User: The target is an NTF2-related export protein 2-like protein from Xenarthra, possibly just one domain of it. What chemical problem does its site pose for a nanobody?

Expert: The site combines strands rich in aliphatic and aromatic side chains with loops bearing polar groups. A binder has to cover the greasy surface without burying polar atoms that then lack a partner. Every structure and binding outcome here comes from computation, not experiment.

User: Here is the target: MDGNRDQISLLYIEEATLMWNGKPILGQKALNEFFTSLPASSFHVSAVDCQPVRHPEMNDQVQIRVLVVVCGTVKFEGKPQRNFHQTFILKQLPSSENTKWKIAHGCFRFQDWGQ

And the starting nanobody: EVQLVESGGGLVQPGGSLRLSCTASGMFFLILEMGWYRQAPGNQRELAATIQILNIKNYADSVKGRFTISRDKNTVYLQMNSLKPEDTAVYYCHLAAIGPGPLRADYWGQGTQVTVSS

Folding the sequences together gives this model.
Amino acid sequence: MDGNRDQISLLYIEEATLMWNGKPILGQKALNEFFTSLPASSFHVSAVDCQPVRHPEMNDQVQIRVLVVVCGTVKFEGKPQRNFHQTFILKQLPSSENTKWKIAHGCFRFQDWGQ
Amino acid sequence: EVQLVESGGGLVQPGGSLRLSCTASGMFFLILEMGWYRQAPGNQRELAATIQILNIKNYADSVKGRFTISRDKNTVYLQMNSLKPEDTAVYYCHLAAIGPGPLRADYWGQGTQVTVSS
């Protein structure tokens, strides 16, 4: 995967969290460093599901979050192909002209058990 | 490997109509937003109309009531009615998507000229 450092802030909120195979990566700076360290990758998506969910901590104001679940296969350069499962929670953020959806939380796991 | 194919621009008289289309191809996990931003000579690129997940639509104030955005899978359409000379601009298709892996980019089309003049 050939991610661009400028693009991490377009996709993730500043305080975003990612669990990568059980290891926490907290905040945009750490996420950017982590993704930059990964080798190039090739993905094949088998399925994507998404659904709106309500955020209960805003009792005076209802905020909508979106749960996204993705599964498929990934091939990192120099490594064998592996199955993966990834979950995102998306948060809607205001902007000057448009609202933006960004990832607030993520969880990524290789799913190769039984292989 | 993401490609955006735009069509539908051209020259039209004031009061006329045009329909833009943009089809996204490539590997996506989820399309967050599709739509058009426009840029007139000497100006900055500005939002014209977008459609996001959950069918949330956003329009610039200057086009509300005249433009209608819609989406069918990976294709977005902009119906532009009652066109005015101030709508003259290059219209750039925009795609924001969660792609393969945890990193994501905005994608832009090559631009489609819309010219409204008498």

Numbering runs sequentially along each chain, without an antibody scheme. With this as the working design, is Q52Y deleterious to binding?

Expert: Yes, severely so in the prediction. The binder's Gln52, in CDR2, hydrogen-bonds to the target's Trp101 and Thr99 backbone. With tyrosine, no reliable complex emerges. A rigid ring probably cannot reproduce the amide's bonding geometry.

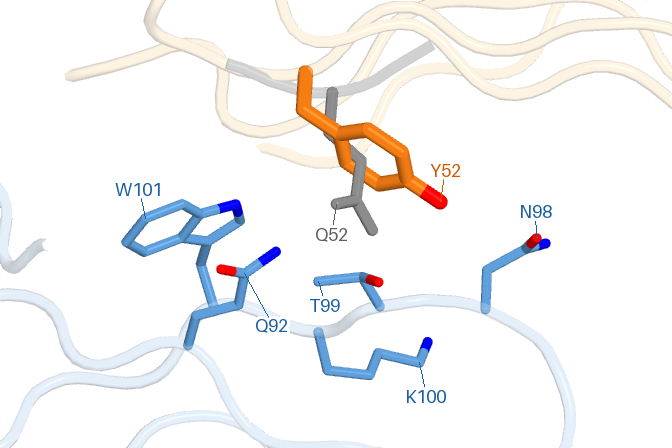
Q52Y near target Thr99 and Trp101, with the old side chain gray, the new one orange and target residues blue. These views use one predicted model apiece and draw its polar contacts as dashes; some don't hold up in repeat predictions, and the text doesn't count them.

User: Is I56L a gain or a loss?

Expert: Seemingly neither; the prediction is a wash. Isoleucine and leucine at this CDR2 position both only graze the target's Gln92 and Trp101, so moving the branch probably matters little. Ile56 stays.

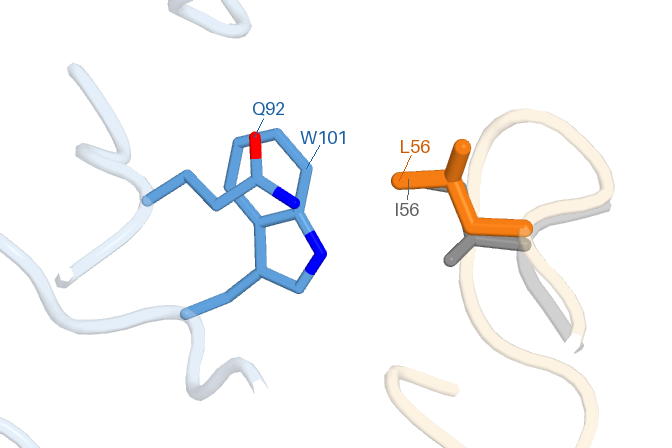
I56L beside target Gln92 and Trp101.

User: How does the A105N candidate bind compared with the working design?

Expert: About as well, by prediction. In CDR3, alanine only brushes the target's Gln7, whereas asparagine hydrogen-bonds to the target's Leu10 backbone and rests against its Leu11. The new bond may merely repay the cost of taking water off the amide. Ala105 stays.

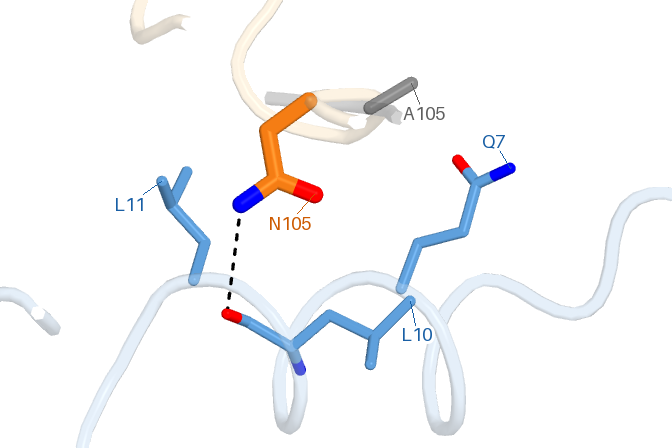
A105N with target Gln7, Leu10 and Leu11.

User: Classify F28K as affinity-enhancing, affinity-reducing or neutral.

Expert: Affinity-reducing, as modelled. The binder's Phe28, in CDR1, hardly reaches the target's Val45, yet the lysine candidate has no dependable placement. So faint a contact does not explain the loss; the ring may help shape its own loop.

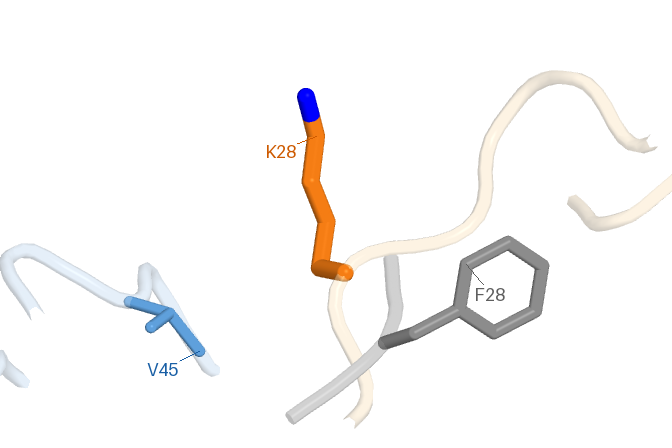
F28K, laid onto the earlier design's pose, near target Val45.

User: Does R104L harm binding?

Expert: Yes, it is predicted to. The binder's Arg104, in CDR3, lies against the target's Leu11, and with leucine the complex becomes uncertain. Despite that greasy neighbour, the position may suit a side chain with a polar tip.

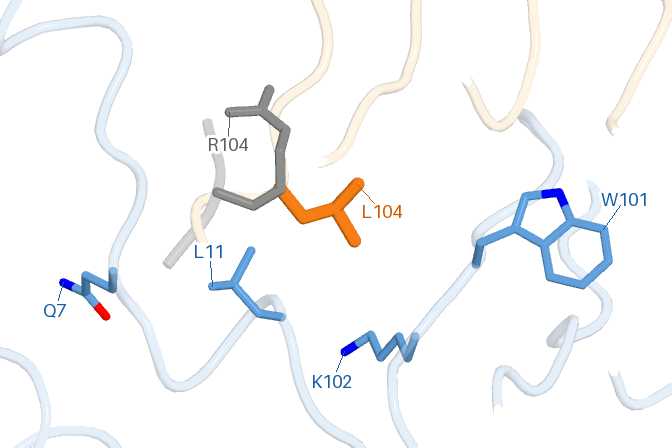
R104L with target Gln7, Leu11, Trp101 and Lys102.

User: Would you call F29W a gain or a loss?

Expert: Neither, on the computed result. The binder's Phe29, in CDR1, nestles among the target's Phe43, Val45, Val70, Phe84 and Phe88. Tryptophan keeps only Phe43 and Val45, though its broader ring may compensate. Phe29 stays.

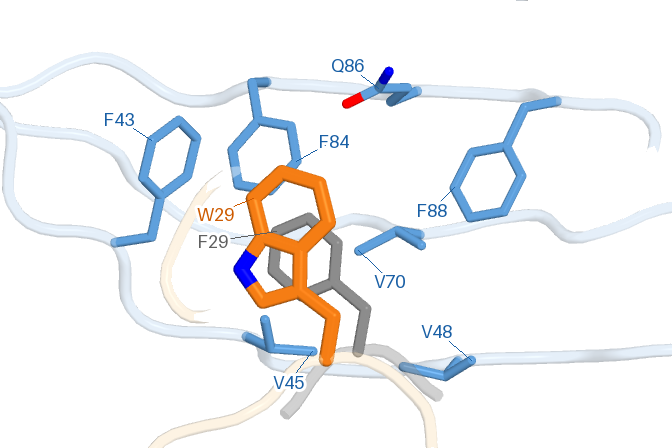
F29W among target Phe43, Val45, Val70, Phe84 and Phe88.

User: Describe how P100K compares with the working design.

Expert: It is expected to bind far more weakly. The binder's Pro100, in CDR3, leans on the target's Phe43, while lysine yields no trustworthy arrangement. The change probably loosens the loop and puts a charge beside nonpolar surface.

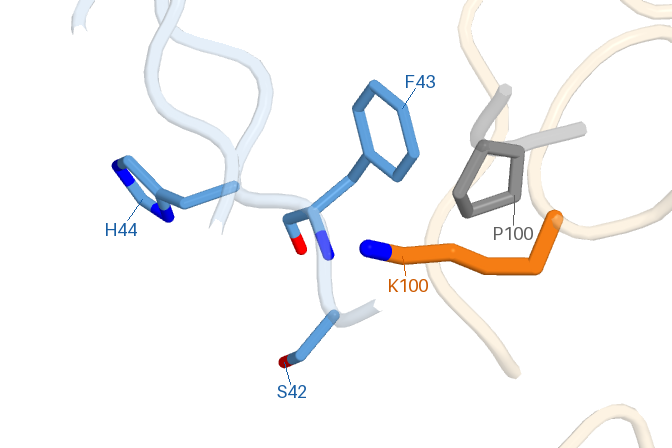
P100K, laid onto the earlier design's pose, near target Ser42, Phe43 and His44.

User: Is I53T enhancing, reducing or neutral for affinity?

Expert: Strongly reducing, in the model. The binder's Ile53, in CDR2, fits against the target's Val66 and Trp101, and the threonine candidate finds no convincing fit. Threonine keeps the branching but is smaller and carries a hydroxyl, which likely suits this greasy patch poorly.

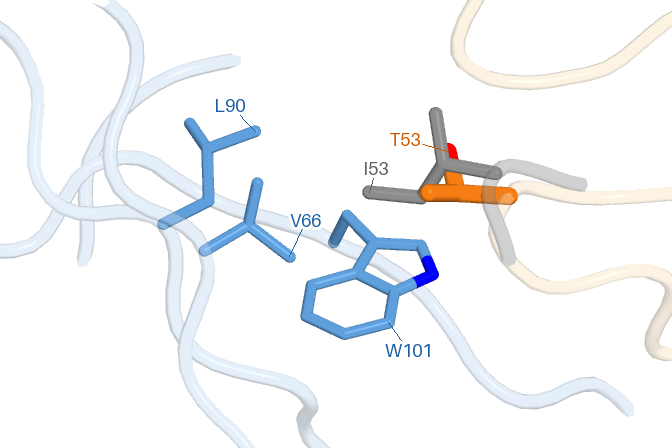
I53T with target Val66, Leu90 and Trp101.

User: Is I98L deleterious?

Expert: No, it is predicted to be advantageous. At this CDR3 position, isoleucine touches the target's Leu11, Phe88 and Ile103. Leucine keeps Phe88 and Ile103 but trades Leu11 for Val68, while the binder's Phe29 loses the target's Phe84. That exchange does not clearly explain the gain, though leucine's shape may sit more comfortably against the strands. I98L joins the working design.

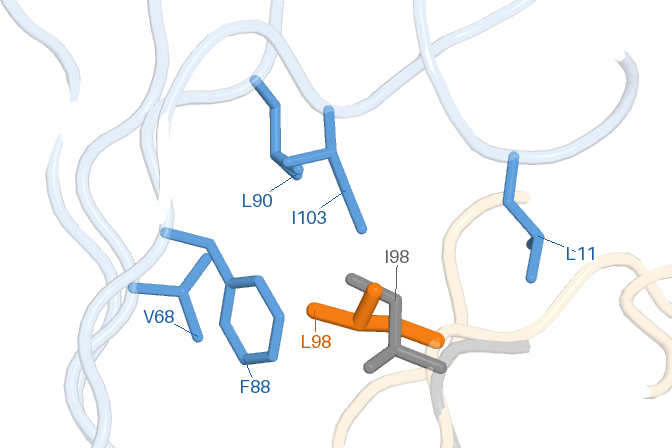
I98L among target Leu11, Val68, Phe88 and Ile103.

User: Does L103Y come out as a gain or a loss?

Expert: A predicted loss. In the working design, the binder's Leu103, in CDR3, touches the target's Asn4. Tyrosine keeps that contact and also packs against and hydrogen-bonds to the target's Arg5. However, the binder's Leu98 leaves the target's Val68 and Ile103, and the binder's Arg104 comes near the like charge of the target's Lys100. Those costs may outweigh the new bond.

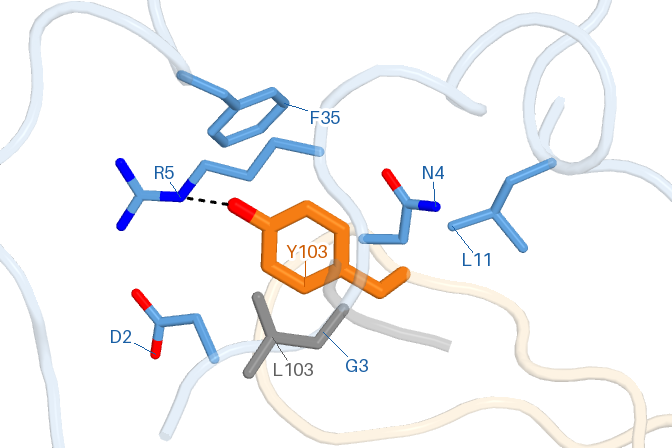
L103Y near target Asn4 and Arg5, with the old binder laid onto the new pose.

User: How does a candidate with both G101L and P102G compare?

Expert: It is modelled to bind more tightly, in a shifted position. In CDR3, Gly101 only skims the target's Leu11. Leucine there reaches the target's Trp20, Phe35, Phe43 and Phe108, and its backbone hydrogen-bonds to the target's Tyr12. The binder's Pro102 rests on the target's Ile8 and Phe35, whereas glycine forms a backbone-to-backbone bond with the target's Leu11.

Elsewhere, the binder's Phe29 regains the target's Phe84, while its Leu98 loses the target's Val68 and Ile103. Filling an aromatic cluster and pairing backbones plausibly both help, but the credit cannot be divided. Both changes enter the working design.

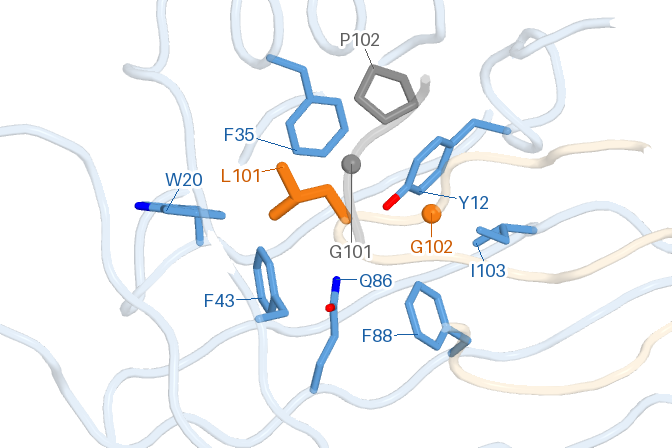
G101L and P102G near target Tyr12, Trp20, Phe35 and Phe43, with the old binder laid onto the new pose.

User: How would you classify R104E?

Expert: As affinity-enhancing, by prediction. The binder's Arg104 now pairs backbones with the target's Ser9 and touches its Leu11, but sits near the positive charge of its Lys100. Glutamate keeps the Ser9 and Leu11 contacts and adds packing and a further hydrogen bond with Ser9. The binder's Leu98 recovers the target's Ile103, although the binder's Asp106 loses backbone bonds to the target's Asp6 and Gln7. Removing the repulsion while staying polar, as leucine did not, probably helps. R104E is carried forward.

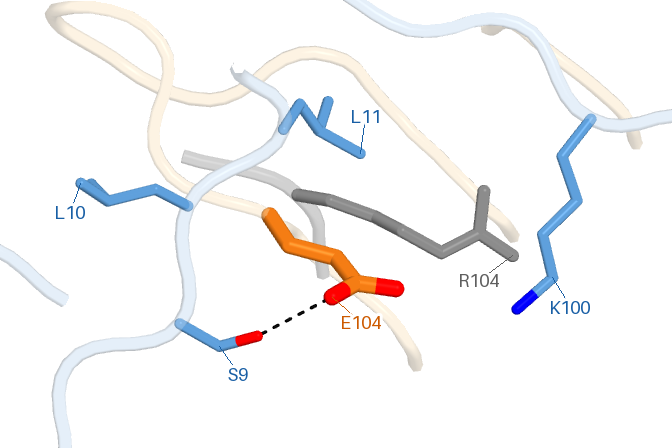
R104E with target Ser9, Leu11 and Lys100.

User: Are F29W and I56S together harmful to binding?

Expert: Yes, according to the prediction. This time the binder's Trp29 keeps all of phenylalanine's partners, while its Ser56 gives up isoleucine's faint contact with the target's Gln92 and Trp101. The binder's Met27 also loses the target's Phe43, and its Leu32 moves from the target's Trp101 to Leu11. F29W alone was neutral, which casts suspicion on serine, but the interface has shifted since, so neither change can be singled out.

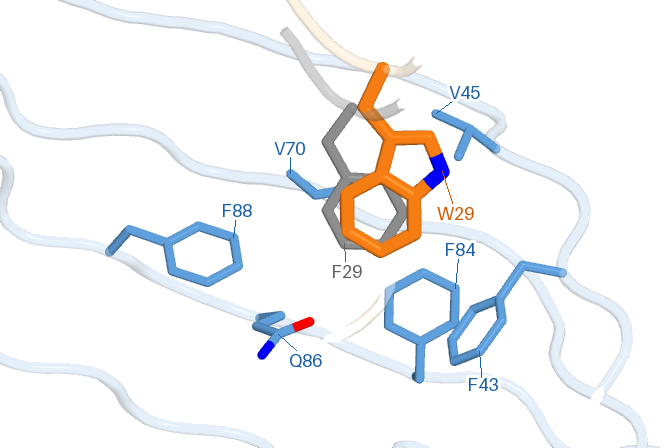
F29W among target Phe43, Val45, Val70, Phe84 and Phe88.

User: Is F29L with D106S a gain or a loss?

Expert: Seemingly a loss, as computed. The binder's Leu29 holds the target's Val45, Val70 and Phe88 but misses its Phe43 and Phe84. The binder's Leu30, Leu32 and Leu98 also shed contacts. At CDR3 position 106, neither aspartate nor serine steadily touches the target. An underfilled aromatic patch is a plausible cause, though D106S could act through the loop's shape.

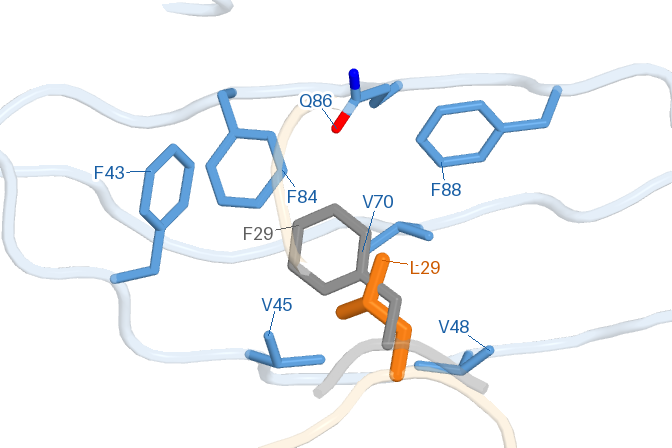
F29L among target Phe43, Val45, Val70, Phe84 and Phe88.

User: Describe the binding of L101N relative to the working design.

Expert: It is predicted to be much weaker. The binder's Leu101 sits among the target's Trp20, Phe35, Phe43 and Phe108, and asparagine leaves no well-defined complex. The two side chains are similar in size, so the likely problem is a polar amide in a nonpolar cluster.

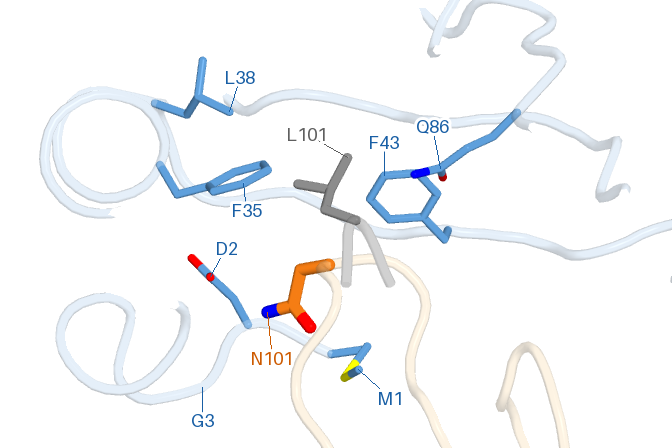
L101N with target Phe35, Leu38 and Phe43.

User: Which class does G102D fall into?

Expert: Affinity-reducing, by a large predicted margin. The binder's Gly102 pairs backbones with the target's Leu11, which aspartate scarcely reaches. The binder's Leu101 and Glu104 also lose their backbone bonds to the target's Tyr12 and Ser9. Despite some new packing elsewhere, the whole paired stretch comes undone, perhaps because it needs glycine's small size or backbone freedom.

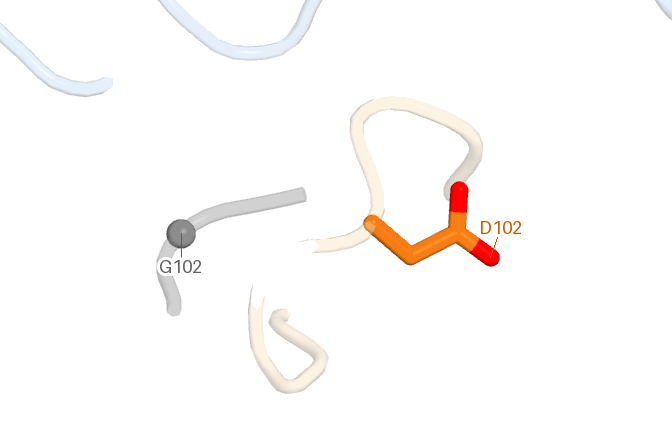
G102D, with the old binder laid onto the new pose and no target residue close enough to draw.

User: Is L103I deleterious?

Expert: No, it is neutral in the model. The binder's Leu103 now rests on the target's Leu10, and isoleucine rests on its Ile8 instead. The binder's Asn58 also gains a hydrogen bond to the target's Glu97 backbone. One aliphatic contact seems about as good as the other, and Leu103 stays.

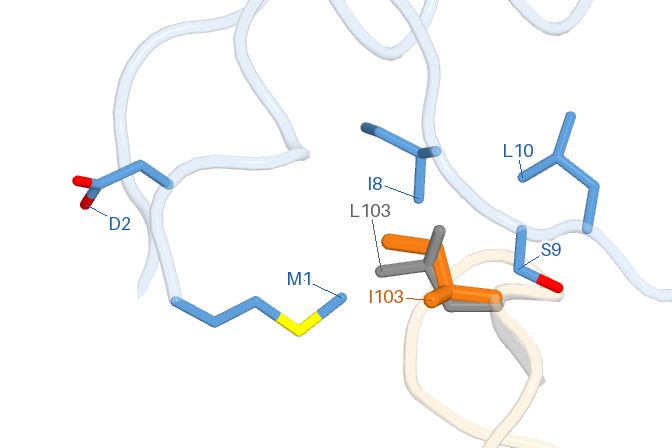
L103I beside target Ile8, Ser9 and Leu10.

User: Do L32W and I56V together make a gain or a loss?

Expert: A large predicted loss. The binder's Leu32, in CDR1, lies against the target's Trp101; tryptophan keeps that contact and adds the target's Lys100. The binder's Val56 has no steady contact, and its Leu54 comes away from the target's Val66. Its Glu104 does gain a salt bridge to the target's Lys100. The bulky ring may disturb CDR2's packing, but neither change is tested alone.

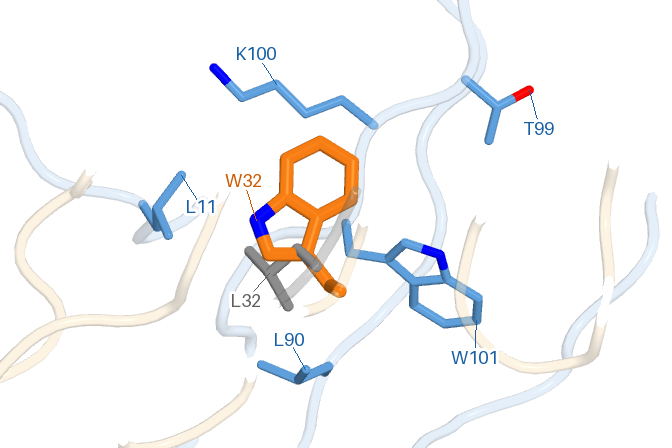
L32W with target Leu11, Lys100 and Trp101.

User: Which design is best overall?

Expert: The one carrying I98L, G101L, P102G and R104E, all in CDR3. It is predicted to bind far better than the start, with a confidently modelled interface.

Its sequence is: EVQLVESGGGLVQPGGSLRLSCTASGMFFLILEMGWYRQAPGNQRELAATIQILNIKNYADSVKGRFTISRDKNTVYLQMNSLKPEDTAVYYCHLAALGPLGLEADYWGQGTQVTVSS

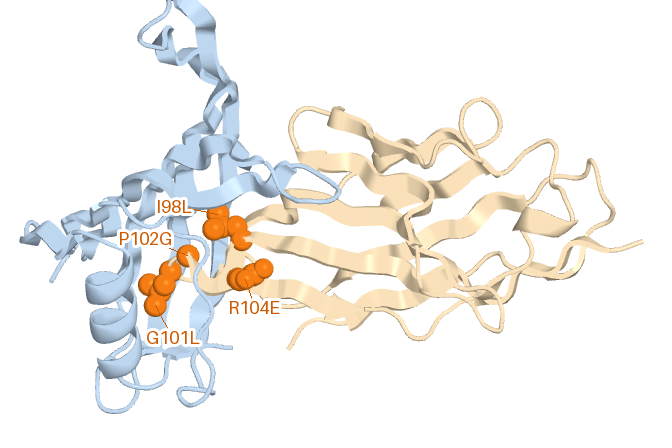
The whole final complex, with the target pale blue, the binder pale orange and side chains that differ from the start as orange spheres.

User: What does this target want from a binder?

Expert: The predictions favor hydrophobic side chains on its nonpolar patches. That means an aromatic ring at binder position 29 by the target's Phe43 and Phe88, Ile53 and Leu54 against its Val66 and Trp101, Leu98 on its Phe88 and Ile103, and Leu101 among its Trp20, Phe35, Phe43 and Phe108.

They also favor CDR3 backbone bonds to the target's Ser9, Leu11 and Tyr12, with glycine at binder position 102 and glutamate at 104. The binder's Gln52 is best kept for its hydrogen bonds, along with its Phe28 and Pro100, while binder positions 56 and 103 accept either leucine or isoleucine.

They disfavor polar replacements at binder positions 53 and 101, lysine at 28 or 100, aspartate at 102, leucine at 104, tyrosine at 52 or 103 and, less certainly, tryptophan at 32. An added hydrogen bond or salt bridge is not expected to pay when it costs hydrophobic packing elsewhere.